The target is a DUF192 domain-containing protein from a Chloroflexota bacterium: MARLVRTLGVTLLVLWTLHTLVVTGPIMLNAHYTDLLRGTPQGAVRALLGDPIQDSTQEVVASVPAHGDVLVLVDASELDGFAYFWLTYWLYPRHVQLSADLAAASTTSATSIVYFQRADAPALTAPSGYALRSEITAAGGAHTLVFVKTEAST

The starting design is a minibinder of 89 residues: GEITVEVEEFVYPNGDPLKMIKVEDEEKGFSLDIAVMKKEDRKILLTLIYKEKDGKKKLDHLRIEGDADELKDLINEAINLAIDAIESN

Folding the sequences together gives this model.
Amino acid sequence: MARLVRTLGVTLLVLWTLHTLVVTGPIMLNAHYTDLLRGTPQGAVRALLGDPIQDSTQEVVASVPAHGDVLVLVDASELDGFAYFWLTYWLYPRHVQLSADLAAASTTSATSIVYFQRADAPALTAPSGYALRSEITAAGGAHTLVFVKTEAST
Amino acid sequence: GEITVEVEEFVYPNGDPLKMIKVEDEEKGFSLDIAVMKKEDRKILLTLIYKEKDGKKKLDHLRIEGDADELKDLINEAINLAIDAIESN
């Protein structure tokens, strides 16, 4: 029994790592899911409360077009699996691309751009081909900006 | 360095489950997060790879969708291949 559980655990590790390496290219590493790892619904909810991403998620979902990719810009401290899994769930079936590099806004082909701006973070003006659709005020002076691609814009 | 594996479940406010596996090597600054979520009768596999090098963080992510039977078959086949590779070592 113990060998079977260990073998399964090692197998899952190898499969997920290899699959990710083959499909996504270069490996990028991250750590810090302690709030998610607490494992209780109340603990997970508490970790989300006061989070600019959680606080503005419903308005983001309402503001983003129903189809197309979504580029999500977050602070580097929020560049983790929680933001990706949370937003992918609520934005489904749209595809989420997560980045901490504001320059991605200038080269993206995404239909919309969502910037979860911390209070002391750099401003982002609408990139060429995008218009600001929503500015959502979050706790602590944070803002969430939603830019949407302008198809017929001249 | 030492590889740690943690398994966790989270329930979204609307009741849908998210199951997560976190694989981490803290000395190498490596993290691989694997999650399966259910939405609209589909299981969605999400992966996120994070690496920190020289104080810089890099992230990559992947999304794979399928019905429950397709995902089970893919996972079972990959498990068997990995077991063969481990035991041949």

The site centres on a target helix rich in aromatic residues, Y84, F85, W86, Y89 and W90, and on Y92 in the loop that follows. The binder lays its five strands across this surface, while its helix reaches V10 and L15 near the target's N-terminus. All structures and outcomes here are computed, with no affinity measurement behind them. Each step makes several changes to the binder and is compared with the parent, the best design so far.

The first step makes I44F and L45A, and the modelled interface deteriorates sharply. In the parent, binder I44 on strand 4 rests against the target's Y92, while L45 has no regular partner. The variant cannot be placed reliably on the target. A phenyl ring may crowd Y92, or trimming the leucine may weaken the binder's own fold. Neither change is kept.

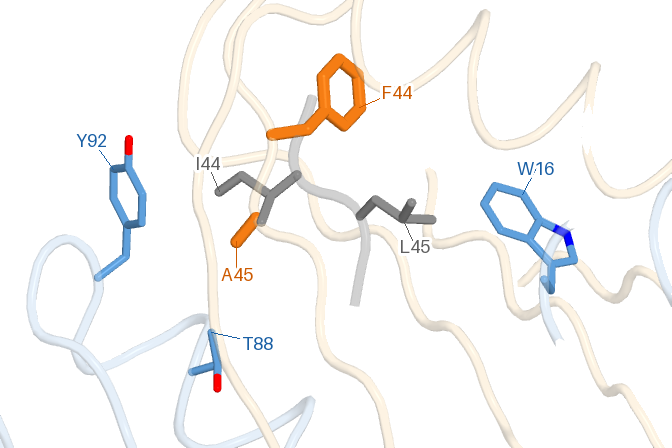
Binder changes I44F and L45A near target W16, T88 and Y92, with old side chains gray, new ones orange and target residues blue. Each close-up shows one of several predicted models, with close polar atoms joined by dashes; the text counts only contacts that most of the models share.

Next come L46A, L62F and K72A, which together are predicted to be helpful. On strand 4, the leucine at 46 lay against the target's Y84, F85 and T88; alanine still meets the first two. On strand 5, residue 62 goes from grazing Y84 to hydrogen bonding with it through the backbone. Helix position 72 has no regular partner before or after. The binder repositions, perhaps because a smaller residue at 46 lets the sheet settle differently, though no single change can be credited. This variant becomes the parent.

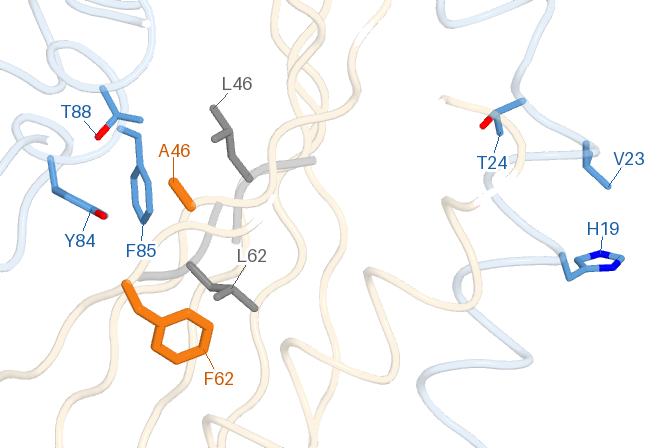
L46A and L62F, with target residues including Y84, F85 and T88.

Step three combines K19N, E65K and E87M and is predicted to be very harmful, leaving no dependable model of the complex. Binder K19 had no lasting contact, but E65 hydrogen bonded to the target's Y92, and E87 formed salt bridges with its R3 and R6. Lysine cannot accept a hydrogen bond as a carboxylate does, and methionine cannot pair with arginine. Either loss could contribute, and the parent stays.

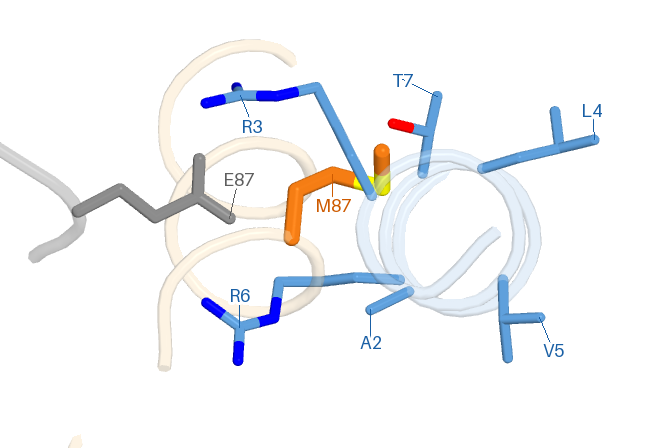
E87M beside the target's N-terminal residues, including R3 and R6.

With V11A, Y12F and E65D, the modelled interface improves. On strand 1, residue 11 had only brushed the target's P41; as alanine it makes backbone hydrogen bonds with A31 and Y33. Phenylalanine at 12 gives up the tyrosine's bond to the target's F85 backbone and its contact with W90, but keeps W86 and Y89 and adds Y33. Aspartate at 65 preserves the bond to Y92. It appears that the hydroxyl at 12 is dispensable and that a shorter acid serves at 65. All three changes are carried forward.

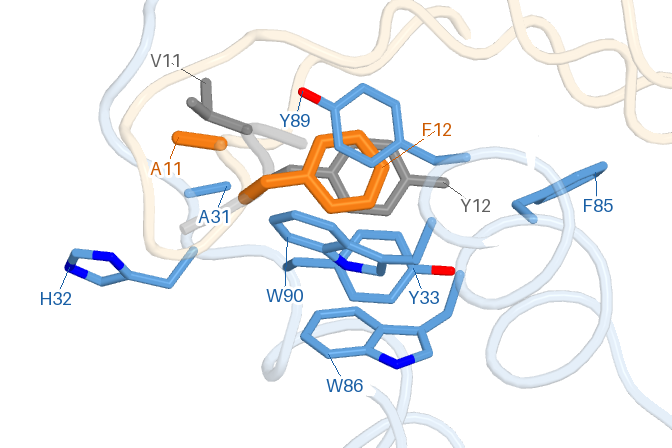
Y12F and V11A among target A31, Y33, W86 and Y89.

Step five tries K57R, L59F and I75L, a set predicted to be harmful. On strand 5, arginine gives position 57 a new hydrogen bond to the target's L79 backbone, and phenylalanine at 59 extends from L79 to L98 and S99. In the binder's helix, however, residue 75 leaves the target's L18 and V22 and only skims V14 and T17. Strand 1 also loses contacts as the binder moves. Local gains seem to be outweighed by losses elsewhere, and the set is dropped.

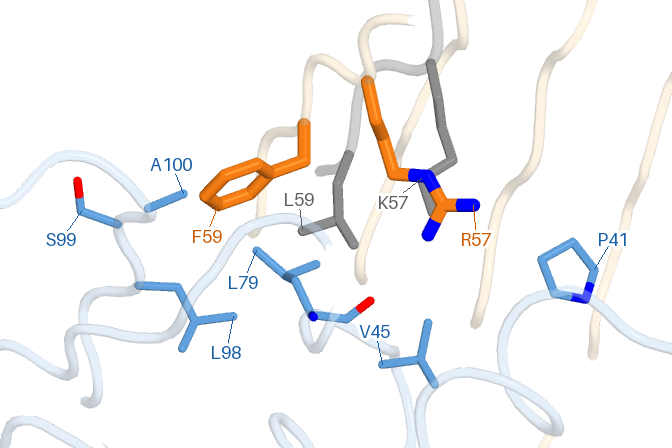
L59F and K57R near target L79, L98 and S99.

The pair L48K and I83F is predicted to be helpful. Binder L48 on strand 4 touched the target's D80, Y84 and F85. Lysine stays against D80 and F85 and adds a salt bridge to D80 and a hydrogen bond to its backbone, a natural fit for a long chain with a charged tip. In the binder's helix, I83 touched the target's T11, whereas phenylalanine spreads over R3, R6, T7 and V10. The binder shifts, bringing its V5 and V7 against the target's V14 and L18. Both changes plausibly contribute, and this is the new parent.

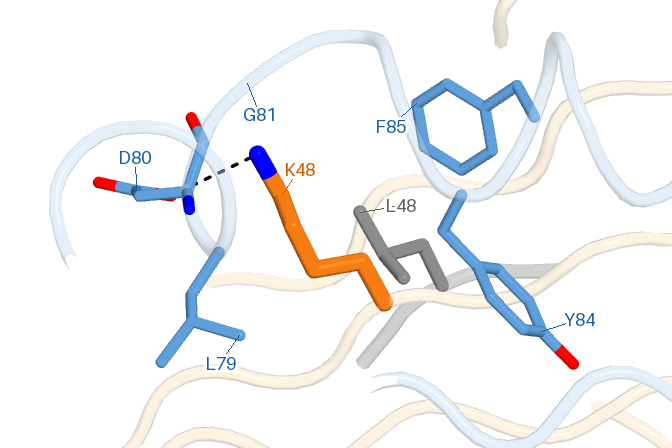
L48K beside target D80, Y84 and F85.

After E9L, K39P and F62E, the modelled interface deteriorates severely, and no placement is trustworthy. Binder E9 had no regular partner. K39 on strand 3 lay against the target's Y89 and Y92 and hydrogen bonded to the Y89 backbone; proline cannot supply that bond and tends to disrupt strands. F62 bonded to Y84 through its backbone, so glutamate may do its damage indirectly, by unsettling the binder. The parent is retained.

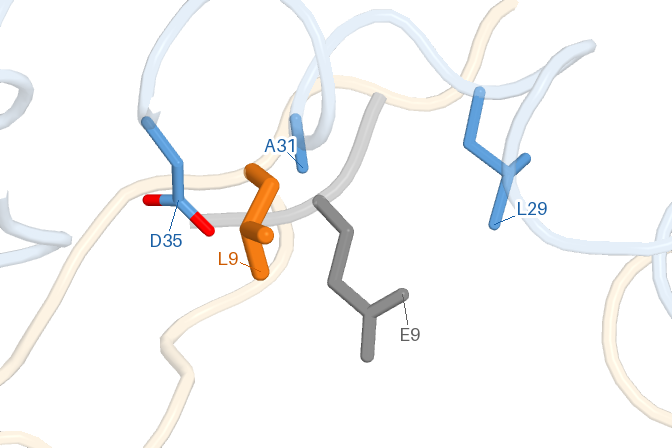
E9L near target L29, A31 and D35.

Step eight brings V5D, V7L and N76F and is predicted to be strongly harmful, with no credible complex. Binder V5 lay against the target's L13, V14 and T17, and V7 against L18, L21 and L29. Aspartate would put a charge on this largely nonpolar surface, and leucine would alter the fit. Phenylalanine at 76 also removes the asparagine that hydrogen bonded to the target's T11. None is adopted.

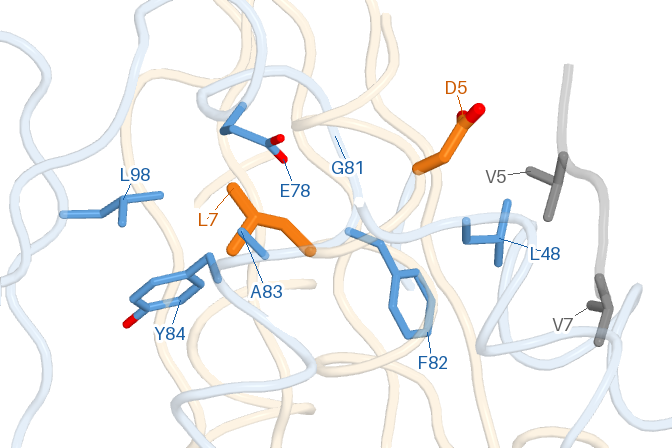
V7L and V5D, drawn with target residues including L48, F82 and Y84.

For F12Q with I79T, the modelled interface deteriorates greatly. Binder F12 sat among the target's W86, Y89 and W90, and I79 covered T7, V10, T11 and V14. The variant docks in another orientation, with glutamine against Y84 and threonine without a regular partner. Making both positions polar probably removes hydrophobic anchors on the sheet and helix at once. The parent stands.

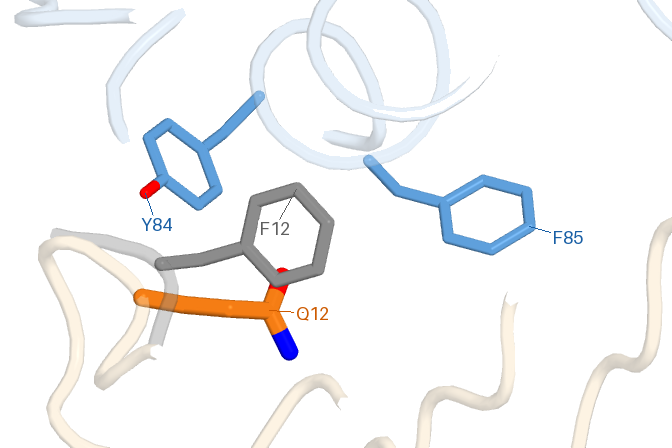
F12Q with target Y84 and F85.

D16S, D65V and I75L are predicted to be very harmful as a group, and the complex becomes too uncertain to inspect. Binder D16 hydrogen bonded to the target's Y89, D65 did the same with Y92, and I75 touched V14. Serine may be too short to replace the first acid, and valine has no polar group to replace the second. Carboxylates suit tyrosine hydroxyls, but I75L also featured in step five, so the blame is unresolved. The changes are discarded.

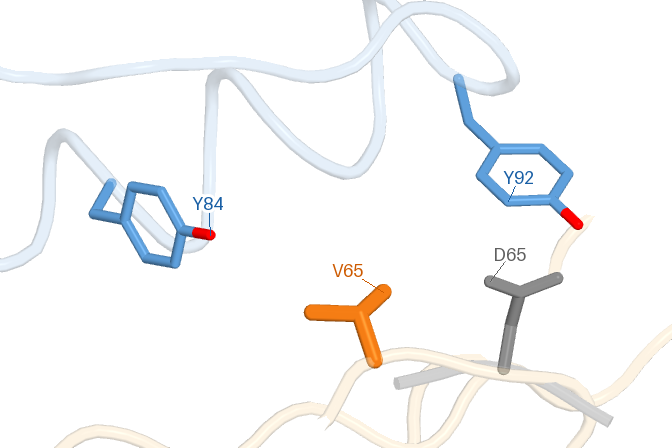
D65V near target Y84 and Y92.

Step eleven, with V5I, M20V and E87L, is predicted to be harmless, though no real gain. Residue 5 leaves the target's L13, V14 and T17 and just grazes P26. Valine at 20 on strand 2 keeps the methionine's contacts with the target's F82 and F85. Leucine at 87 loses the salt bridges to R3 and R6, which suggests that they are dispensable and that E87M alone is an unlikely explanation for step three. The parent remains.

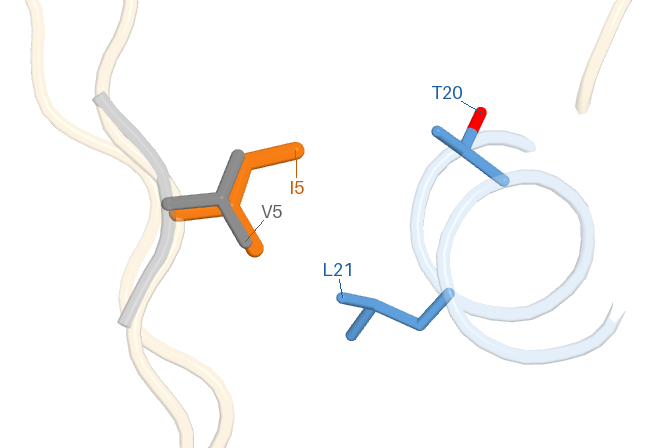
V5I near target T20 and L21.

Under F10Y, K48L and R63W, the modelled interface deteriorates badly. Residue 10 on strand 1 loses its contact with the target's L48. Leucine at binder position 48 meets Y84 and F85 but gives up D80. On strand 5, tryptophan at 63 still lies against the target's T88, Y92 and H95, yet the arginine's hydrogen bonds to the P93 and R94 backbone vanish, as does the main-chain bond to Y84. Bulk seems a poor substitute for these polar links, and the variant is set aside.

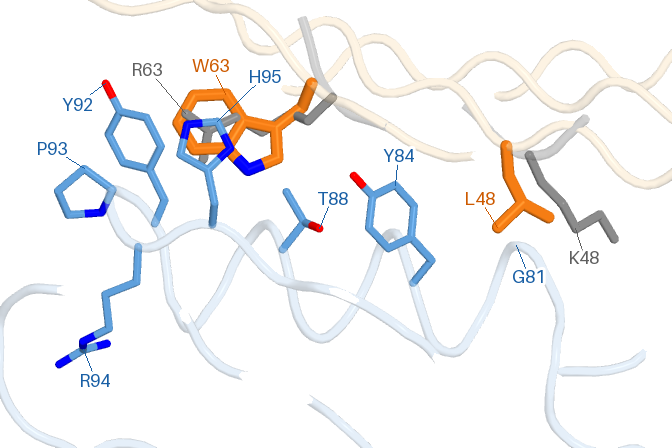
R63W and K48L with target Y84, T88, Y92, P93, R94 and H95.

The combination F12M, M37G and A46R is predicted to be highly harmful, and yields no convincing placement. Methionine at 12 lacks the ring that met the target's W86, Y89 and W90. Glycine at 37 removes a side chain that touched Y89 and may loosen strand 3. Arginine at 46 puts a long, charged chain where alanine fitted against Y84, F85 and T88. Any of these could be responsible, and none is kept.

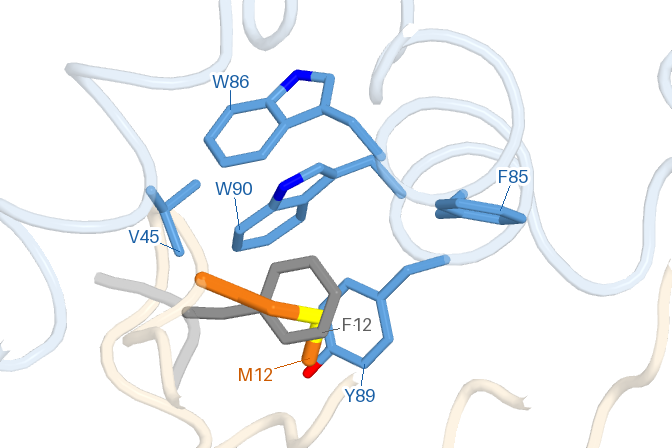
F12M among target F85, W86, Y89 and W90.

Then come F12N, K48H and A72M, and the modelled interface deteriorates steeply, with the binder's position left uncertain. Asparagine is small and polar for the aromatic cluster around binder position 12. Histidine, shorter than lysine and mostly neutral, is unlikely to keep the salt bridge to the target's D80. Methionine adds bulk where binder A72 now touches the target's L15. The parent is unchanged.

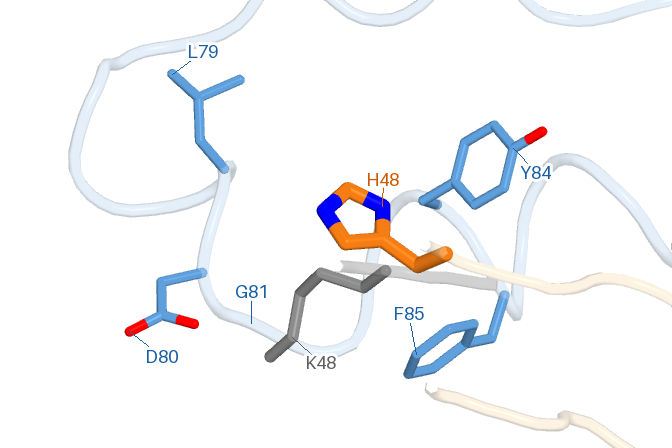
K48H beside target L79, D80 and F85.

With H61L and I79L, the modelled interface holds about level. On strand 5, residue 61 loses its hydrogen bond to the target's L79 backbone but keeps Y84 and gains L98. Leucine at binder position 79 retains V10 and T11 while releasing T7 and V14. The salt bridge from binder K48 to D80 also disappears, so it seems not to be essential; new contacts from binder I3 and D33 may compensate. The parent is not replaced.

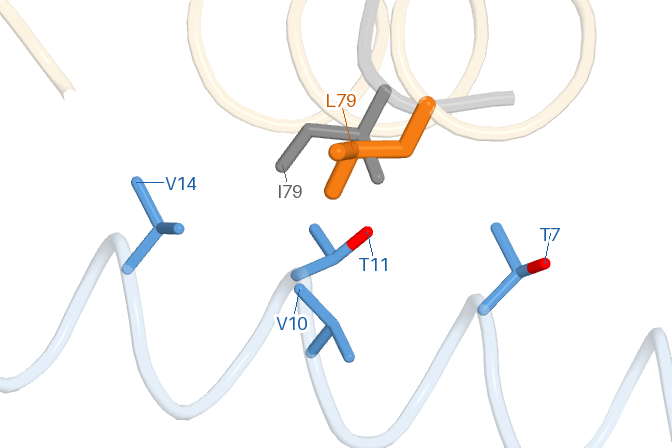
I79L against target T7, V10, T11 and V14.

Step sixteen pairs P13T with R63Q and is predicted to be severely harmful. Binder P13, in a loop, rested on the target's Q42 and W86; threonine makes only glancing contacts. Glutamine at 63 keeps T88 and H95 but loses Y92 and the hydrogen bonds to Y84, P93 and R94. As with tryptophan, the likely problem is losing arginine's long reach and hydrogen bond donors, though a more flexible loop may also matter. Both changes are left behind.

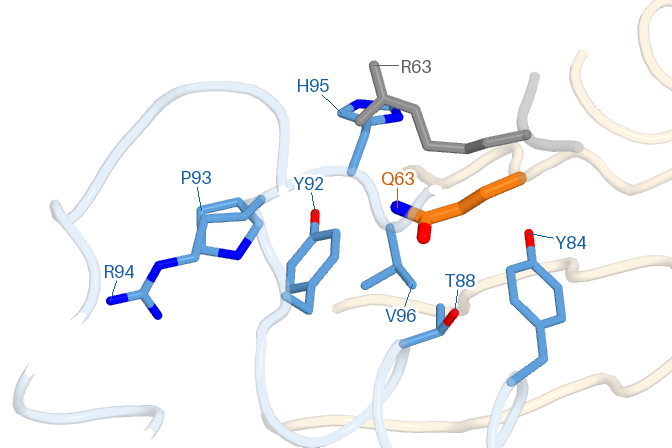
R63Q near target T88, Y92, P93, R94 and H95.

With F62M, D84N and E87A, the modelled interface deteriorates substantially. Methionine at 62 touches the target's Y84 and L98, but the backbone hydrogen bond to Y84 is gone. Binder D84 loses its salt bridge with the target's R3, and E87 loses those with R3 and R6. Since removing the acid at 87 was tolerated in step eleven, the cost may come from removing both acids or from disturbing strand 5. The parent is kept.

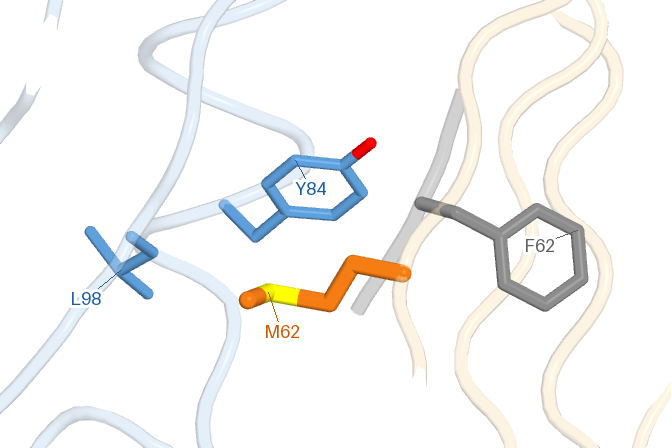
F62M beside target Y84 and L98.

The best design overall is the one from step six, carrying V11A, Y12F, L46A, L48K, L62F, E65D, K72A and I83F. It is predicted to bind far better than the start, and its interface is modelled with confidence: GEITVEVEEFAFPNGDPLKMIKVEDEEKGFSLDIAVMKKEDRKILATKIYKEKDGKKKLDHFRIDGDADELADLINEAINLAFDAIESN

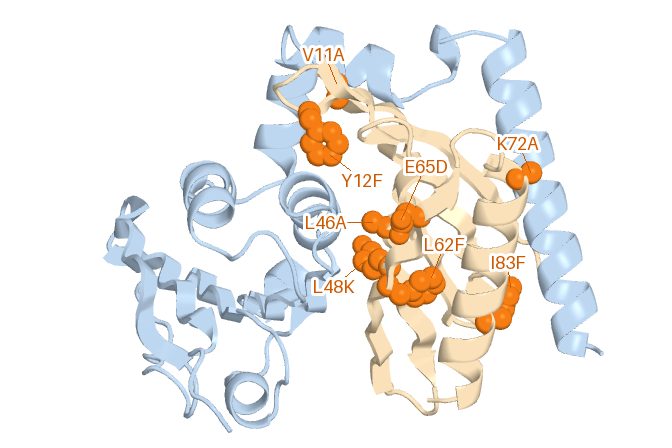
The final complex, with the target pale blue, the binder pale orange and the side chains that differ from the start as orange spheres.

The predictions favor a binder that covers both the target's aromatic helix and its N-terminal helix, although grouped changes make each preference an inference. On the sheet, they favor an aromatic ring at binder position 12 against W86, Y89 and W90, a small residue at 46 against Y84, F85 and T88, and phenylalanine at 62, where the backbone bonds to Y84. Around these, the preferred polar partners are lysine at 48 for the target's D80, arginine at 63 for the P93 and R94 backbone, lysine at 39 for the Y89 backbone, and acids at 16 and 65 for Y89 and Y92.

Along the target's N-terminal helix, the models favor nonpolar side chains at binder positions 5, 7 and 79, phenylalanine at 83, and at least one acid near R3. Conservative hydrophobic swaps at 5, 20 and 79 appear tolerable. They argue against polar replacements at 5, 12 and 79, a large charged residue at 46, proline or glycine in strand 3, and giving up the arginine at 63 or the acid at 65.